Designing a minibinder against the chromophore lyase CpcT/CpeT

The target, bacterial chromophore lyase CpcT/CpeT: MTATIGHFLQNLCGEYSNQKQAFENPPLFAHIFLRYKPIEHLQPGSILLEQTYAVDPKHPYRLRVIRAEELTSGIIKLWNHTFKEPDRFSSATFDQDCREKIREEDLILLDHCHYQVRQLDDGFHGELEPGCRCIVRRDGKETYLVSSFHLQGDELSTLDRGHDPQTHDRCWGSIAGKFHFQRISHWAENIPETWL

The starting binder, 88 residues long: NILEKVKEIIEIIEIILIILAIALNALQQAIFELQKEEEKKKGNKKDKKIRKKLIEIYKELRKINEKMFNIFEKLLKIEQELEEEEEE

Backbone model:
Amino acid sequence: MTATIGHFLQNLCGEYSNQKQAFENPPLFAHIFLRYKPIEHLQPGSILLEQTYAVDPKHPYRLRVIRAEELTSGIIKLWNHTFKEPDRFSSATFDQDCREKIREEDLILLDHCHYQVRQLDDGFHGELEPGCRCIVRRDGKETYLVSSFHLQGDELSTLDRGHDPQTHDRCWGSIAGKFHFQRISHWAENIPETWL
Amino acid sequence: NILEKVKEIIEIIEIILIILAIALNALQQAIFELQKEEEKKKGNKKDKKIRKKLIEIYKELRKINEKMFNIFEKLLKIEQELEEEEEE
Repeated sequence: MTATIGHFLQNLCGEYSNQKQAFENPPLFAHIFLRYKPIEHLQPGSILLEQTYAVDPKHPYRLRVIRAEELTSGIIKLWNHTFKEPDRFSSATFDQDCREKIREEDLILLDHCHYQVRQLDDGFHGELEPGCRCIVRRDGKETYLVSSFHLQGDELSTLDRGHDPQTHDRCWGSIAGKFHFQRISHWAENIPETWL
Repeated sequence: NILEKVKEIIEIIEIILIILAIALNALQQAIFELQKEEEKKKGNKKDKKIRKKLIEIYKELRKINEKMFNIFEKLLKIEQELEEEEEE
């Protein structure tokens, strides 16, 4: 792995909460956790991504594996994967025995749903690859994802929206702009030395 | 007058959004209270089943809130267009 990827993962890996924003604006922002946990036994750079409502802490609403690859100096591609059976791994973030059972055959590469991350003076900015081709089904309807994030120190902001492919209207996701998270646990120490 | 009707609809939708916010807050609180009781070993099977049902209702109510906000935004755009037409 490159030094740029190592720096990015050391800053990214952790637990994030938007509690302040959610309590100040409950109808606009659900209280959620974002968690980025290294998966030590998989391909180097494999990170478990968990998104979970605070009201339903045992059942993540999204579970992914992302893998970092440096394309050119300061530009990282995050290869996005989903689980064939996400319910089997719902406790993987905090339960090492569960996490160790994740295998390559449990994952599906998500075509058109990868991110490009640019290193900036003030942190890292990631955006979903262009083309409106990352399809997410919700309530029986196909939508395309528009997604970005900005990581700076212990602050993470995200924007995730699903749009109708014909009208381009927002169907779901951020109503009033970006989610603003604070890192409440830092897991840089969980990154294997062999990845760095 | 169409602009006046649109303004009336917007006011009604704002009230609905406020009521939705109150309902979401109350529902979240009830879910957290039942979760705390389960952690203290005071919960029973009936209360645990009720908590799971409330979580599903909460998730559905948030989806309704998203849709209502999308309607609100569309109405605000229509109001702006109608106001621009009157200003010529």

Two binder helices meet a site made mostly of loops. The first lies against the target's P26, P27, A54, V55 and P57. The second runs from the target's Y53 and D56, past P27, to R138, D139, R170 and I175. Every structure and every effect on binding here is computed, and none is measured. Each trial makes replacements in the baseline, the best design so far, and is compared with it.

Trial 1. Problem: Does R62E+K63P cost us anything in predicted binding? Solution: Yes, a great deal. In the baseline, binder R62 hydrogen-bonds to the backbone of target P26 and P27, and binder K63 forms a salt bridge with target D139. The variant cannot be placed reliably on the target. Glutamate cannot donate those hydrogen bonds and proline tends to break helices, so either could be responsible.

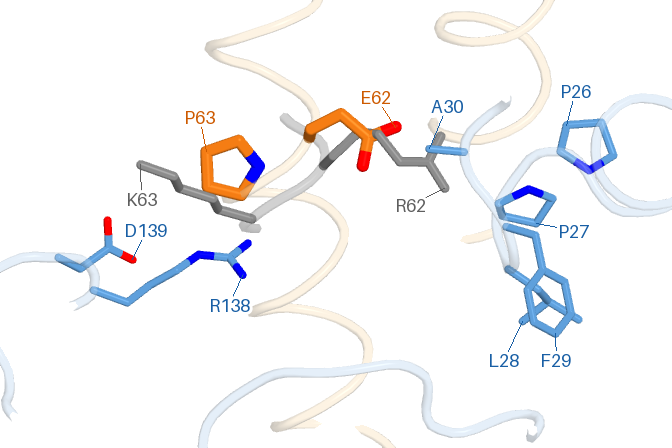
R62E+K63P near target P26, P27, A30, R138 and D139, with old side chains in gray, new ones in orange and target residues in blue. The close-ups each come from a single predicted structure, whose polar contacts are dashed; the description keeps to bonds found in a majority of the models.

Trial 2. Problem: Does predicted binding survive I55R+R62T intact? Solution: No, it weakens sharply. Binder I55 originally rests against target D56, but the new contacts are unknown because no dependable complex emerges. Threonine is probably too short to reach the target backbone as R62 does, though I55R may also contribute.

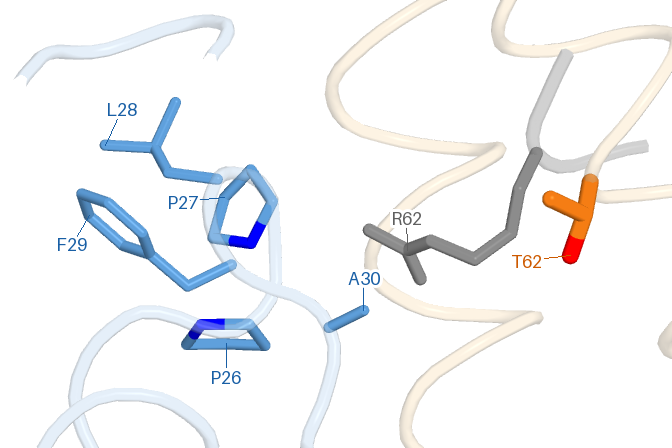
R62T beside the target loop from P26 to A30.

Trial 3. Problem: If we swap in L24I+Q35M, is the binder expected to hold the target any differently? Solution: Yes, it holds on better in the model. Binder L24 only grazes target P27, and I24 has no consistent contact. Binder Q35 touches target P57, whereas M35 reaches both V55 and P57. A flexible, nonpolar methionine plausibly suits that patch, although the two replacements are not tested apart. Both enter the baseline.

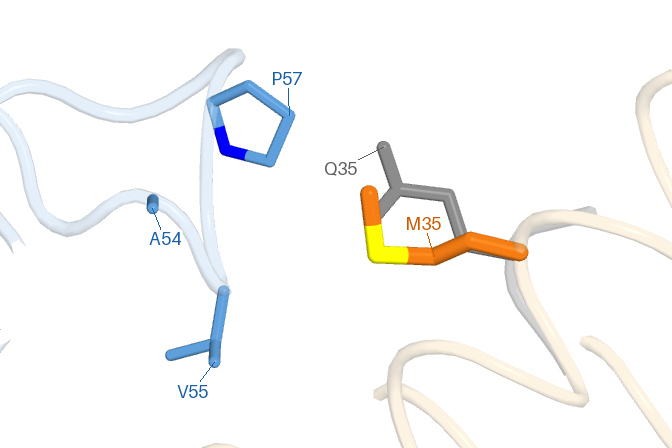
Q35M with target A54, V55 and P57.

Trial 4. Problem: Is N65Q+E66K+E73D predicted to strengthen or weaken binding? Solution: It is predicted to weaken it greatly. Binder N65 hydrogen-bonds to the backbone of target P27, while binder E66 and E73 pair with target R138 and R170, respectively. The variant has no trustworthy placement. Lysine would face a like charge, and the other replacements alter the reach of polar groups, so all three are suspects.

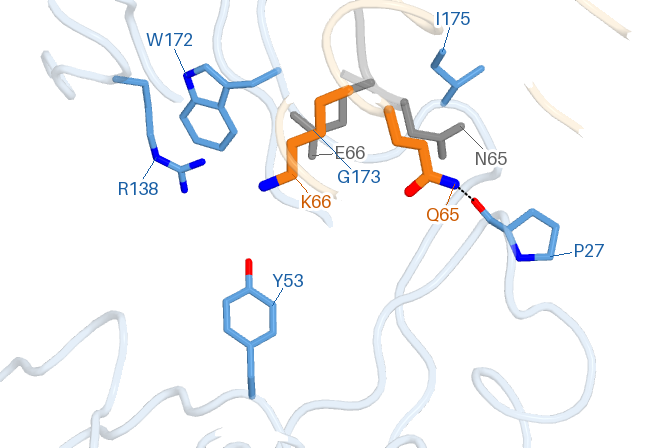
E66K and N65Q among target P27, R138, W172 and I175.

Trial 5. Problem: Does Y58M+N70M cost us any computed binding? Solution: Yes, some is lost. Binder Y58 leans on target V55, but M58 finds no lasting partner. Binder N70 hydrogen-bonds to target R170 and the C171 backbone, whereas M70 simply lies against these, W172 and I175. The broader packing apparently fails to repay the missing hydrogen bonds, the missing ring, or both.

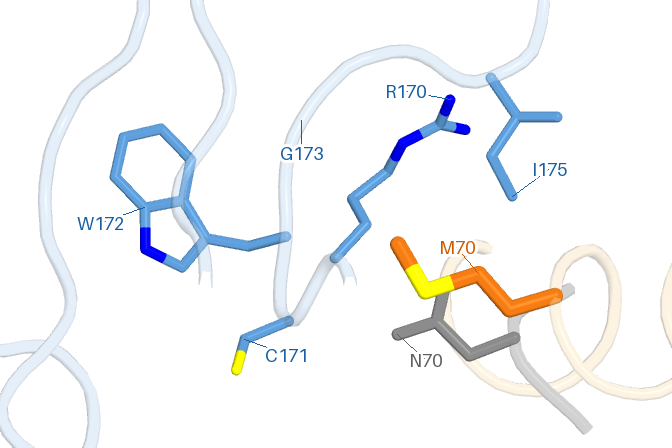
N70M against target R170, C171, W172 and I175.

Trial 6. Problem: Does modelled binding survive F32I+I55H intact? Solution: No, it falls steeply. In the baseline, binder F32 covers target A54 and V55, and binder I55 meets target D56. The variant's position on the target is uncertain. Isoleucine may be too small to stand in for the ring, but the more polar histidine could matter too.

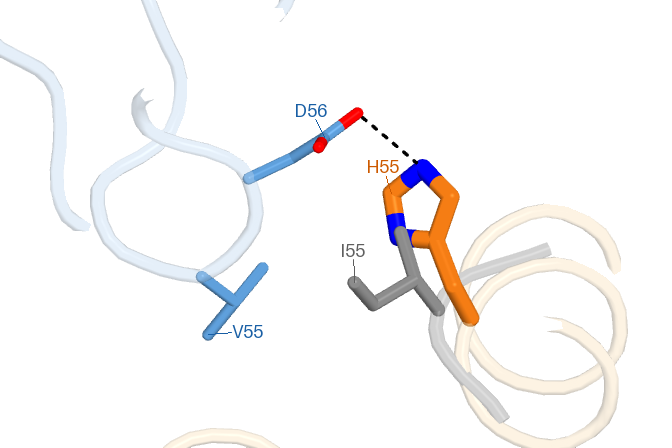
I55H next to target V55 and D56.

Trial 7. Problem: If we swap in A21G+F69L+I78M, does the predicted hold change? Solution: Yes, it improves. Binder A21 sits on target P27, while G21 just brushes P26 and P27. Binder L69 keeps F69's contact with target I175 but gives up L28, and position 78 has no regular contact before or after. Elsewhere, binder I24, Y58 and N65 gain packing on target P26, Y53 and P27, respectively, although some contacts go, including binder K63's salt bridge. Smaller side chains may let the helices settle differently around the target's prolines. All three replacements are carried forward, with none individually credited.

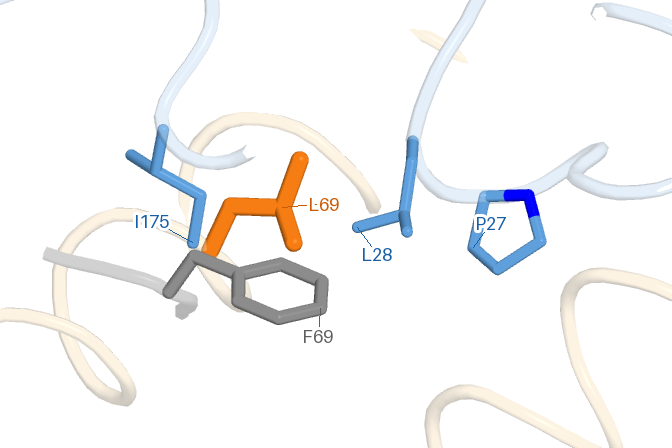
F69L with target P27, L28 and I175.

Trial 8. Problem: Is L17K+N25F predicted to strengthen or weaken binding? Solution: It is predicted to weaken it. Binder L17 rests on target P27, which K17 hardly reaches. Binder F25 still meets target P26 but lacks N25's hydrogen bond to the target F23 backbone. The packing gained by binder I24, Y58 and N65 also disappears. This stretch of the target seems to favor nonpolar cover for its proline, a donor for its backbone, or both.

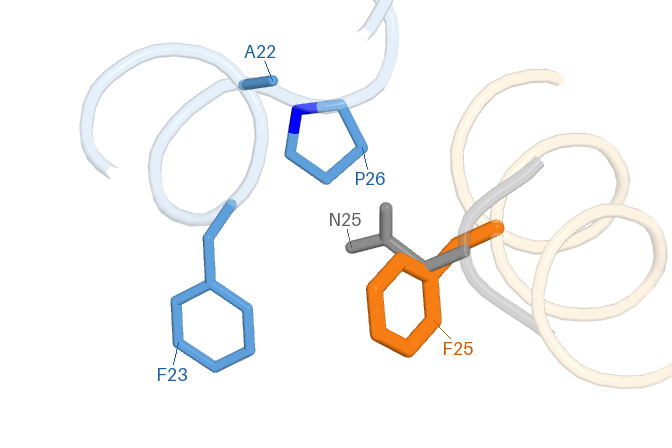
N25F near target A22, F23 and P26.

Trial 9. Problem: Does N70H+E73A cost us anything in expected binding? Solution: Yes, the prediction worsens. Binder H70 touches target R170 and I175 without making N70's hydrogen bonds. Binder A73 retains contact with target I175 but loses E73's packing and salt bridge with R170. Leaving that arginine without these polar partners is a likely explanation.

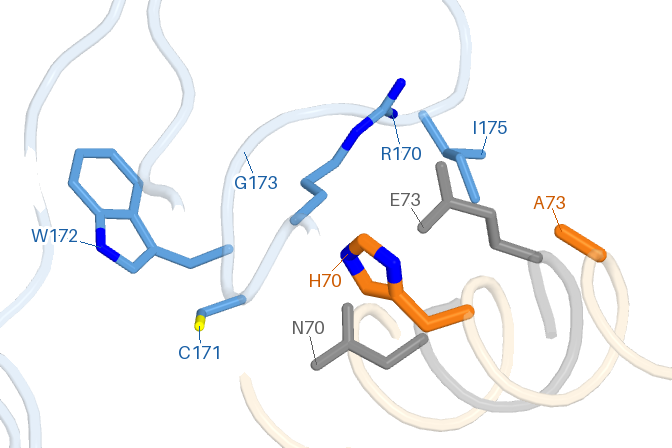
N70H+E73A opposite target R170, C171 and I175.

Trial 10. Problem: Does computed binding survive L17Y+F32Y intact? Solution: No, it weakens severely. Binder Y17 extends L17's contact with target P27 to L28. Binder Y32 keeps F32's place on target A54 and V55 and adds a hydrogen bond to target H31. Binder I24 and Y58 lose some packing, but the contacts do not explain so large a drop. An added hydrogen bond is no guarantee of a better design.

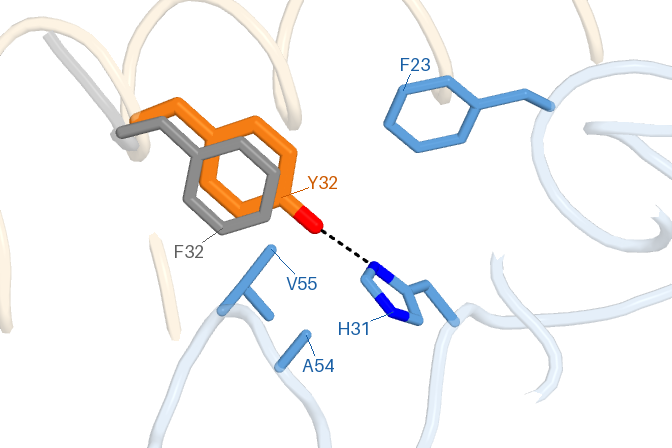
F32Y with target F23, H31, A54 and V55.

Trial 11. Problem: If we swap in Y58I+E66R, does the modelled binder hold on any differently? Solution: Yes, its predicted hold is far poorer. In the baseline, binder Y58 spans target Y53 and V55, and binder E66 pairs with target R138 despite the nearby negative D139. No credible arrangement is found for the variant. As in trial 4, a positive residue at 66 would probably repel R138, and here the ring at 58 is gone as well.

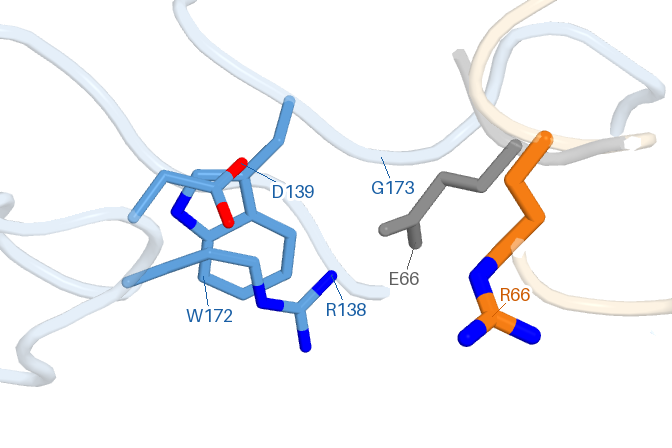
E66R near target R138, D139 and W172.

Trial 12. Problem: Is L17F+G21N+N70D predicted to strengthen or weaken binding? Solution: It is predicted to weaken it substantially. Binder F17 only skims target P27, where L17 packs, and N21 now presses on that proline where G21 leaves room. Binder D70 trades N70's hydrogen bonds for a salt bridge with target R170. The charge match looks attractive, but crowding at P27 or losing the bond to the target C171 backbone may outweigh it.

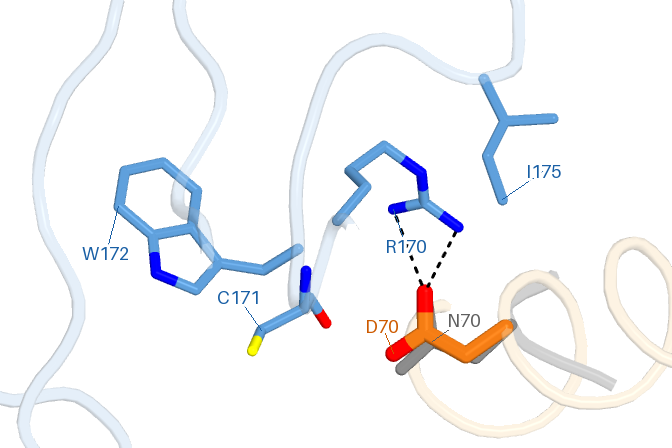
D70 from the N70D replacement facing target R170, C171 and I175.

Trial 13. Problem: Does R62Q+N70M+F72S cost us any predicted binding? Solution: Yes, binding is expected to drop. Binder Q62 stays on target A30 but lacks R62's hydrogen bond to the P26 backbone. Binder M70 exchanges its predecessor's hydrogen bonds for packing on target C171 and I175, and S72 gives up F72's contact with I175. Each replacement removes something plausibly useful, so the blame cannot be divided.

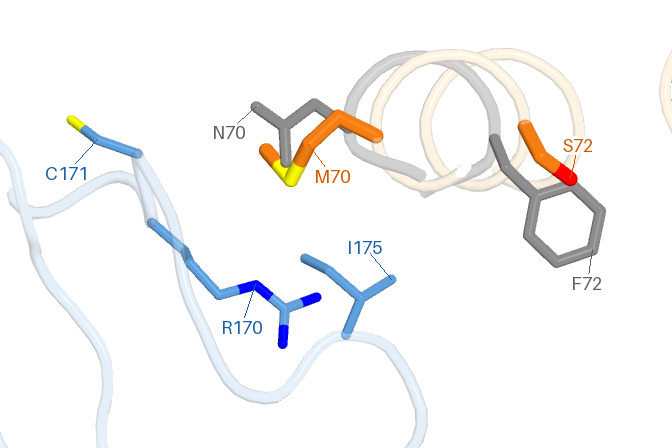
N70M and F72S beside target R170, C171 and I175.

Trial 14. Problem: Does predicted binding survive I31L+F32I intact? Solution: No, it is much weaker. Binder L31 meets target V55 just as I31 does. Binder I32, however, leaves the target A54 and V55 surface that F32 covers and only grazes F23. Together with trial 6, this suggests that the ring matters, though F32I never appears alone.

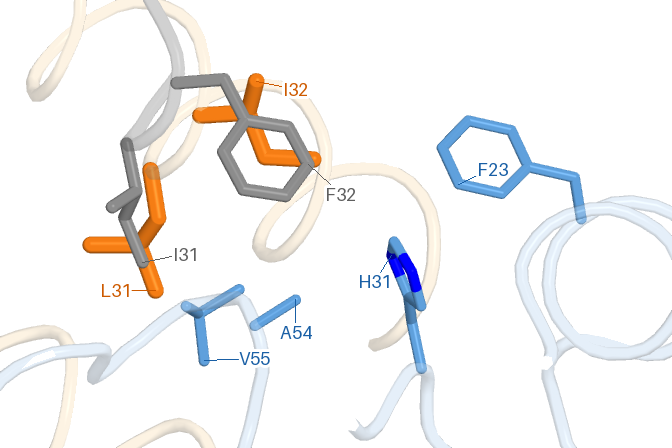
F32I and I31L near target F23, H31, A54 and V55.

Trial 15. Problem: If we swap in Y58L+E66Y, is the computed hold any different? Solution: Yes, it loosens greatly. Binder L58 keeps target V55 but loses Y58's contact with Y53. Binder Y66 lies on target W172, G173 and I175 and hydrogen-bonds to the G173 backbone, but E66's salt bridge with R138 is gone. The binder also shifts on the target. Since lysine, arginine and tyrosine at 66 all accompany large losses, the acid is probably valuable.

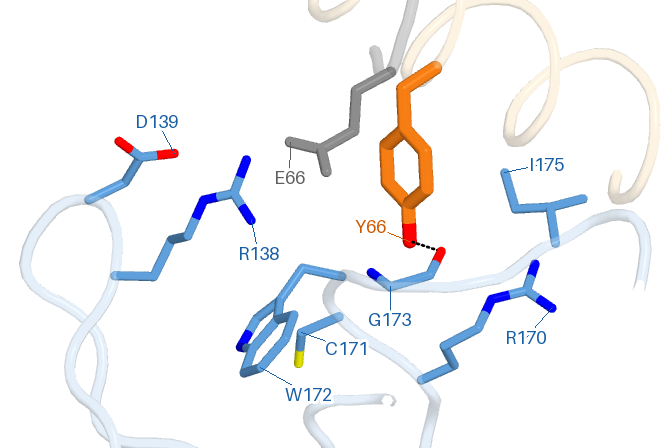
E66Y among target R138, W172, G173 and I175.

Trial 16. Problem: Is L17Y+G21V+Q28F predicted to strengthen or weaken binding? Solution: It is predicted to weaken it drastically. In the baseline, binder L17 and G21 face target P27, and binder Q28 touches target V55. The variant yields no reliable complex to inspect. All three side chains grow, so crowding is a reasonable guess.

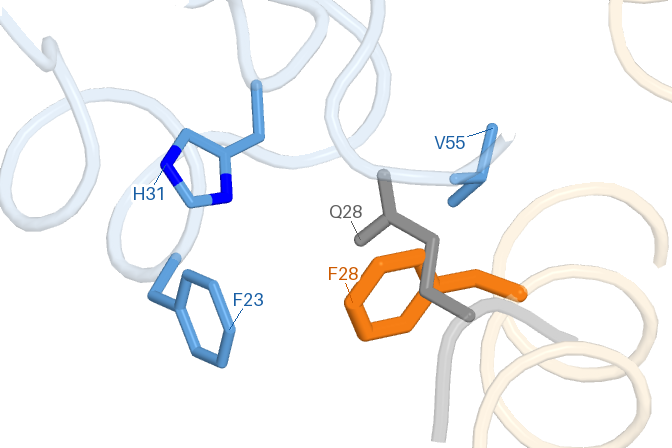
Q28F with target F23, H31 and V55.

Trial 17. Problem: Does K59Y+F72W cost us anything in modelled binding? Solution: No, it gains in the prediction. Binder K59 forms a salt bridge with target D56, whereas Y59 hydrogen-bonds to D56 and packs against both it and Y53. Binder W72 keeps F72's contact with target I175, while binder N70 loses its bond to the target C171 backbone. Tyrosine seems well suited to an aromatic neighbor beside an acid, but the larger ring at 72 may share the credit. Both replacements join the baseline.

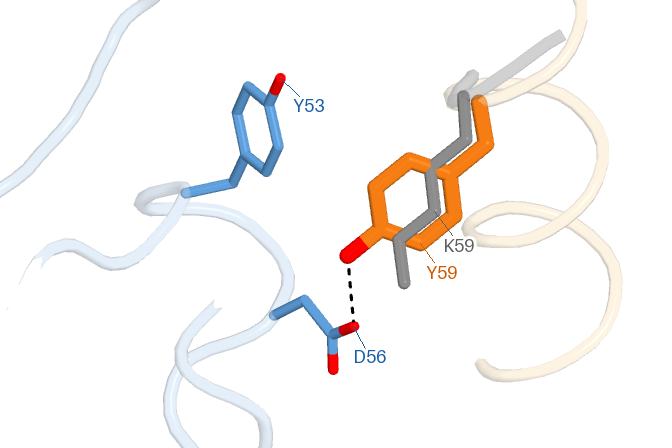
K59Y with target Y53 and D56.

Trial 18. Problem: Does expected binding survive I31L+Y59F intact? Solution: No, the predicted loss is large. Binder L31 preserves I31's contact with target V55. Binder F59 still lies on target Y53 and D56 but has no hydroxyl to bond with D56, and binder L17, I24 and N25 lose contacts along target F23 to P27. The hydroxyl may be important, yet I31L also appears in the large loss of trial 14 and cannot be cleared.

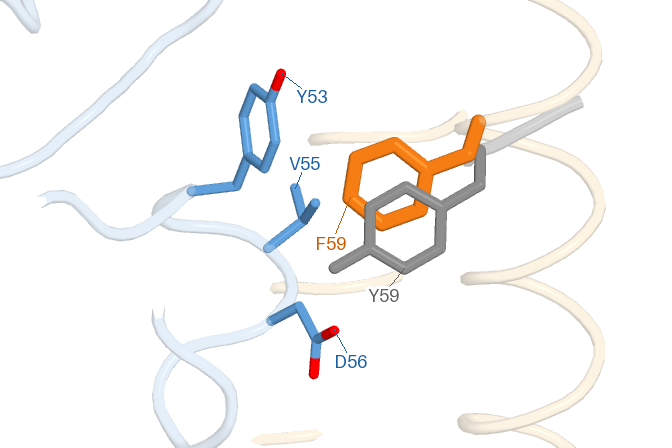
Y59F with target Y53, V55 and D56.

The best design overall comes from trial 17 and carries A21G+L24I+Q35M+K59Y+F69L+F72W+I78M. Its interface is modelled with confidence, and it is predicted to bind far better than the starting design.

Its sequence: NILEKVKEIIEIIEIILIILGIAINALQQAIFELMKEEEKKKGNKKDKKIRKKLIEIYYELRKINEKMLNIWEKLLKMEQELEEEEEE

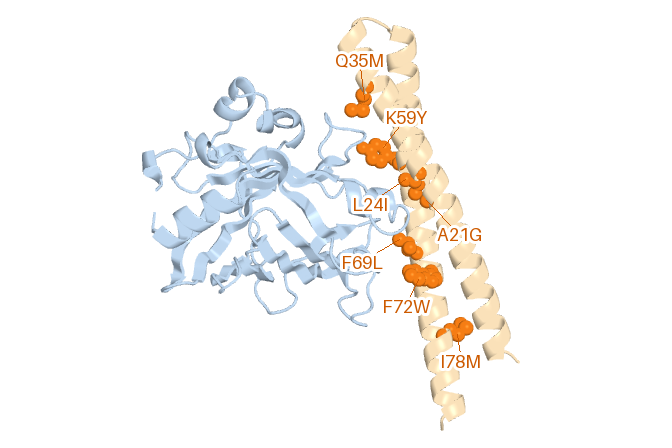
The final complex, with the target in pale blue, the binder in pale orange and side chains that differ from the start as orange spheres.

What does this target want from a binder? Because replacements come in groups, the preferences at each position are inferences. On the first helix, the predictions favor L17, a tiny residue at 21 and I24 around target P26 and P27, with N25 bonding to the target F23 backbone. They favor binder Q28, I31, F32 and M35 over the mostly nonpolar patch of target A54, V55 and P57.

On the second helix, they favor I55 and tyrosines at 58 and 59 around target Y53 to D56, with the hydroxyl of 59 facing D56. Binder R62 rests on target A30, and binder N65 bonds to the target P27 backbone. Acids at binder 66 and 73 pair with target R138 and R170, binder N70 also bonds to R170, and binder L69 and W72 cover target I175.

The predictions disfavor a positive charge at binder 66, proline within the helix, extra bulk at 17 and 21, loss of the rings at 32 and 58, and giving up R62 or N70, even when the substitute makes new contacts.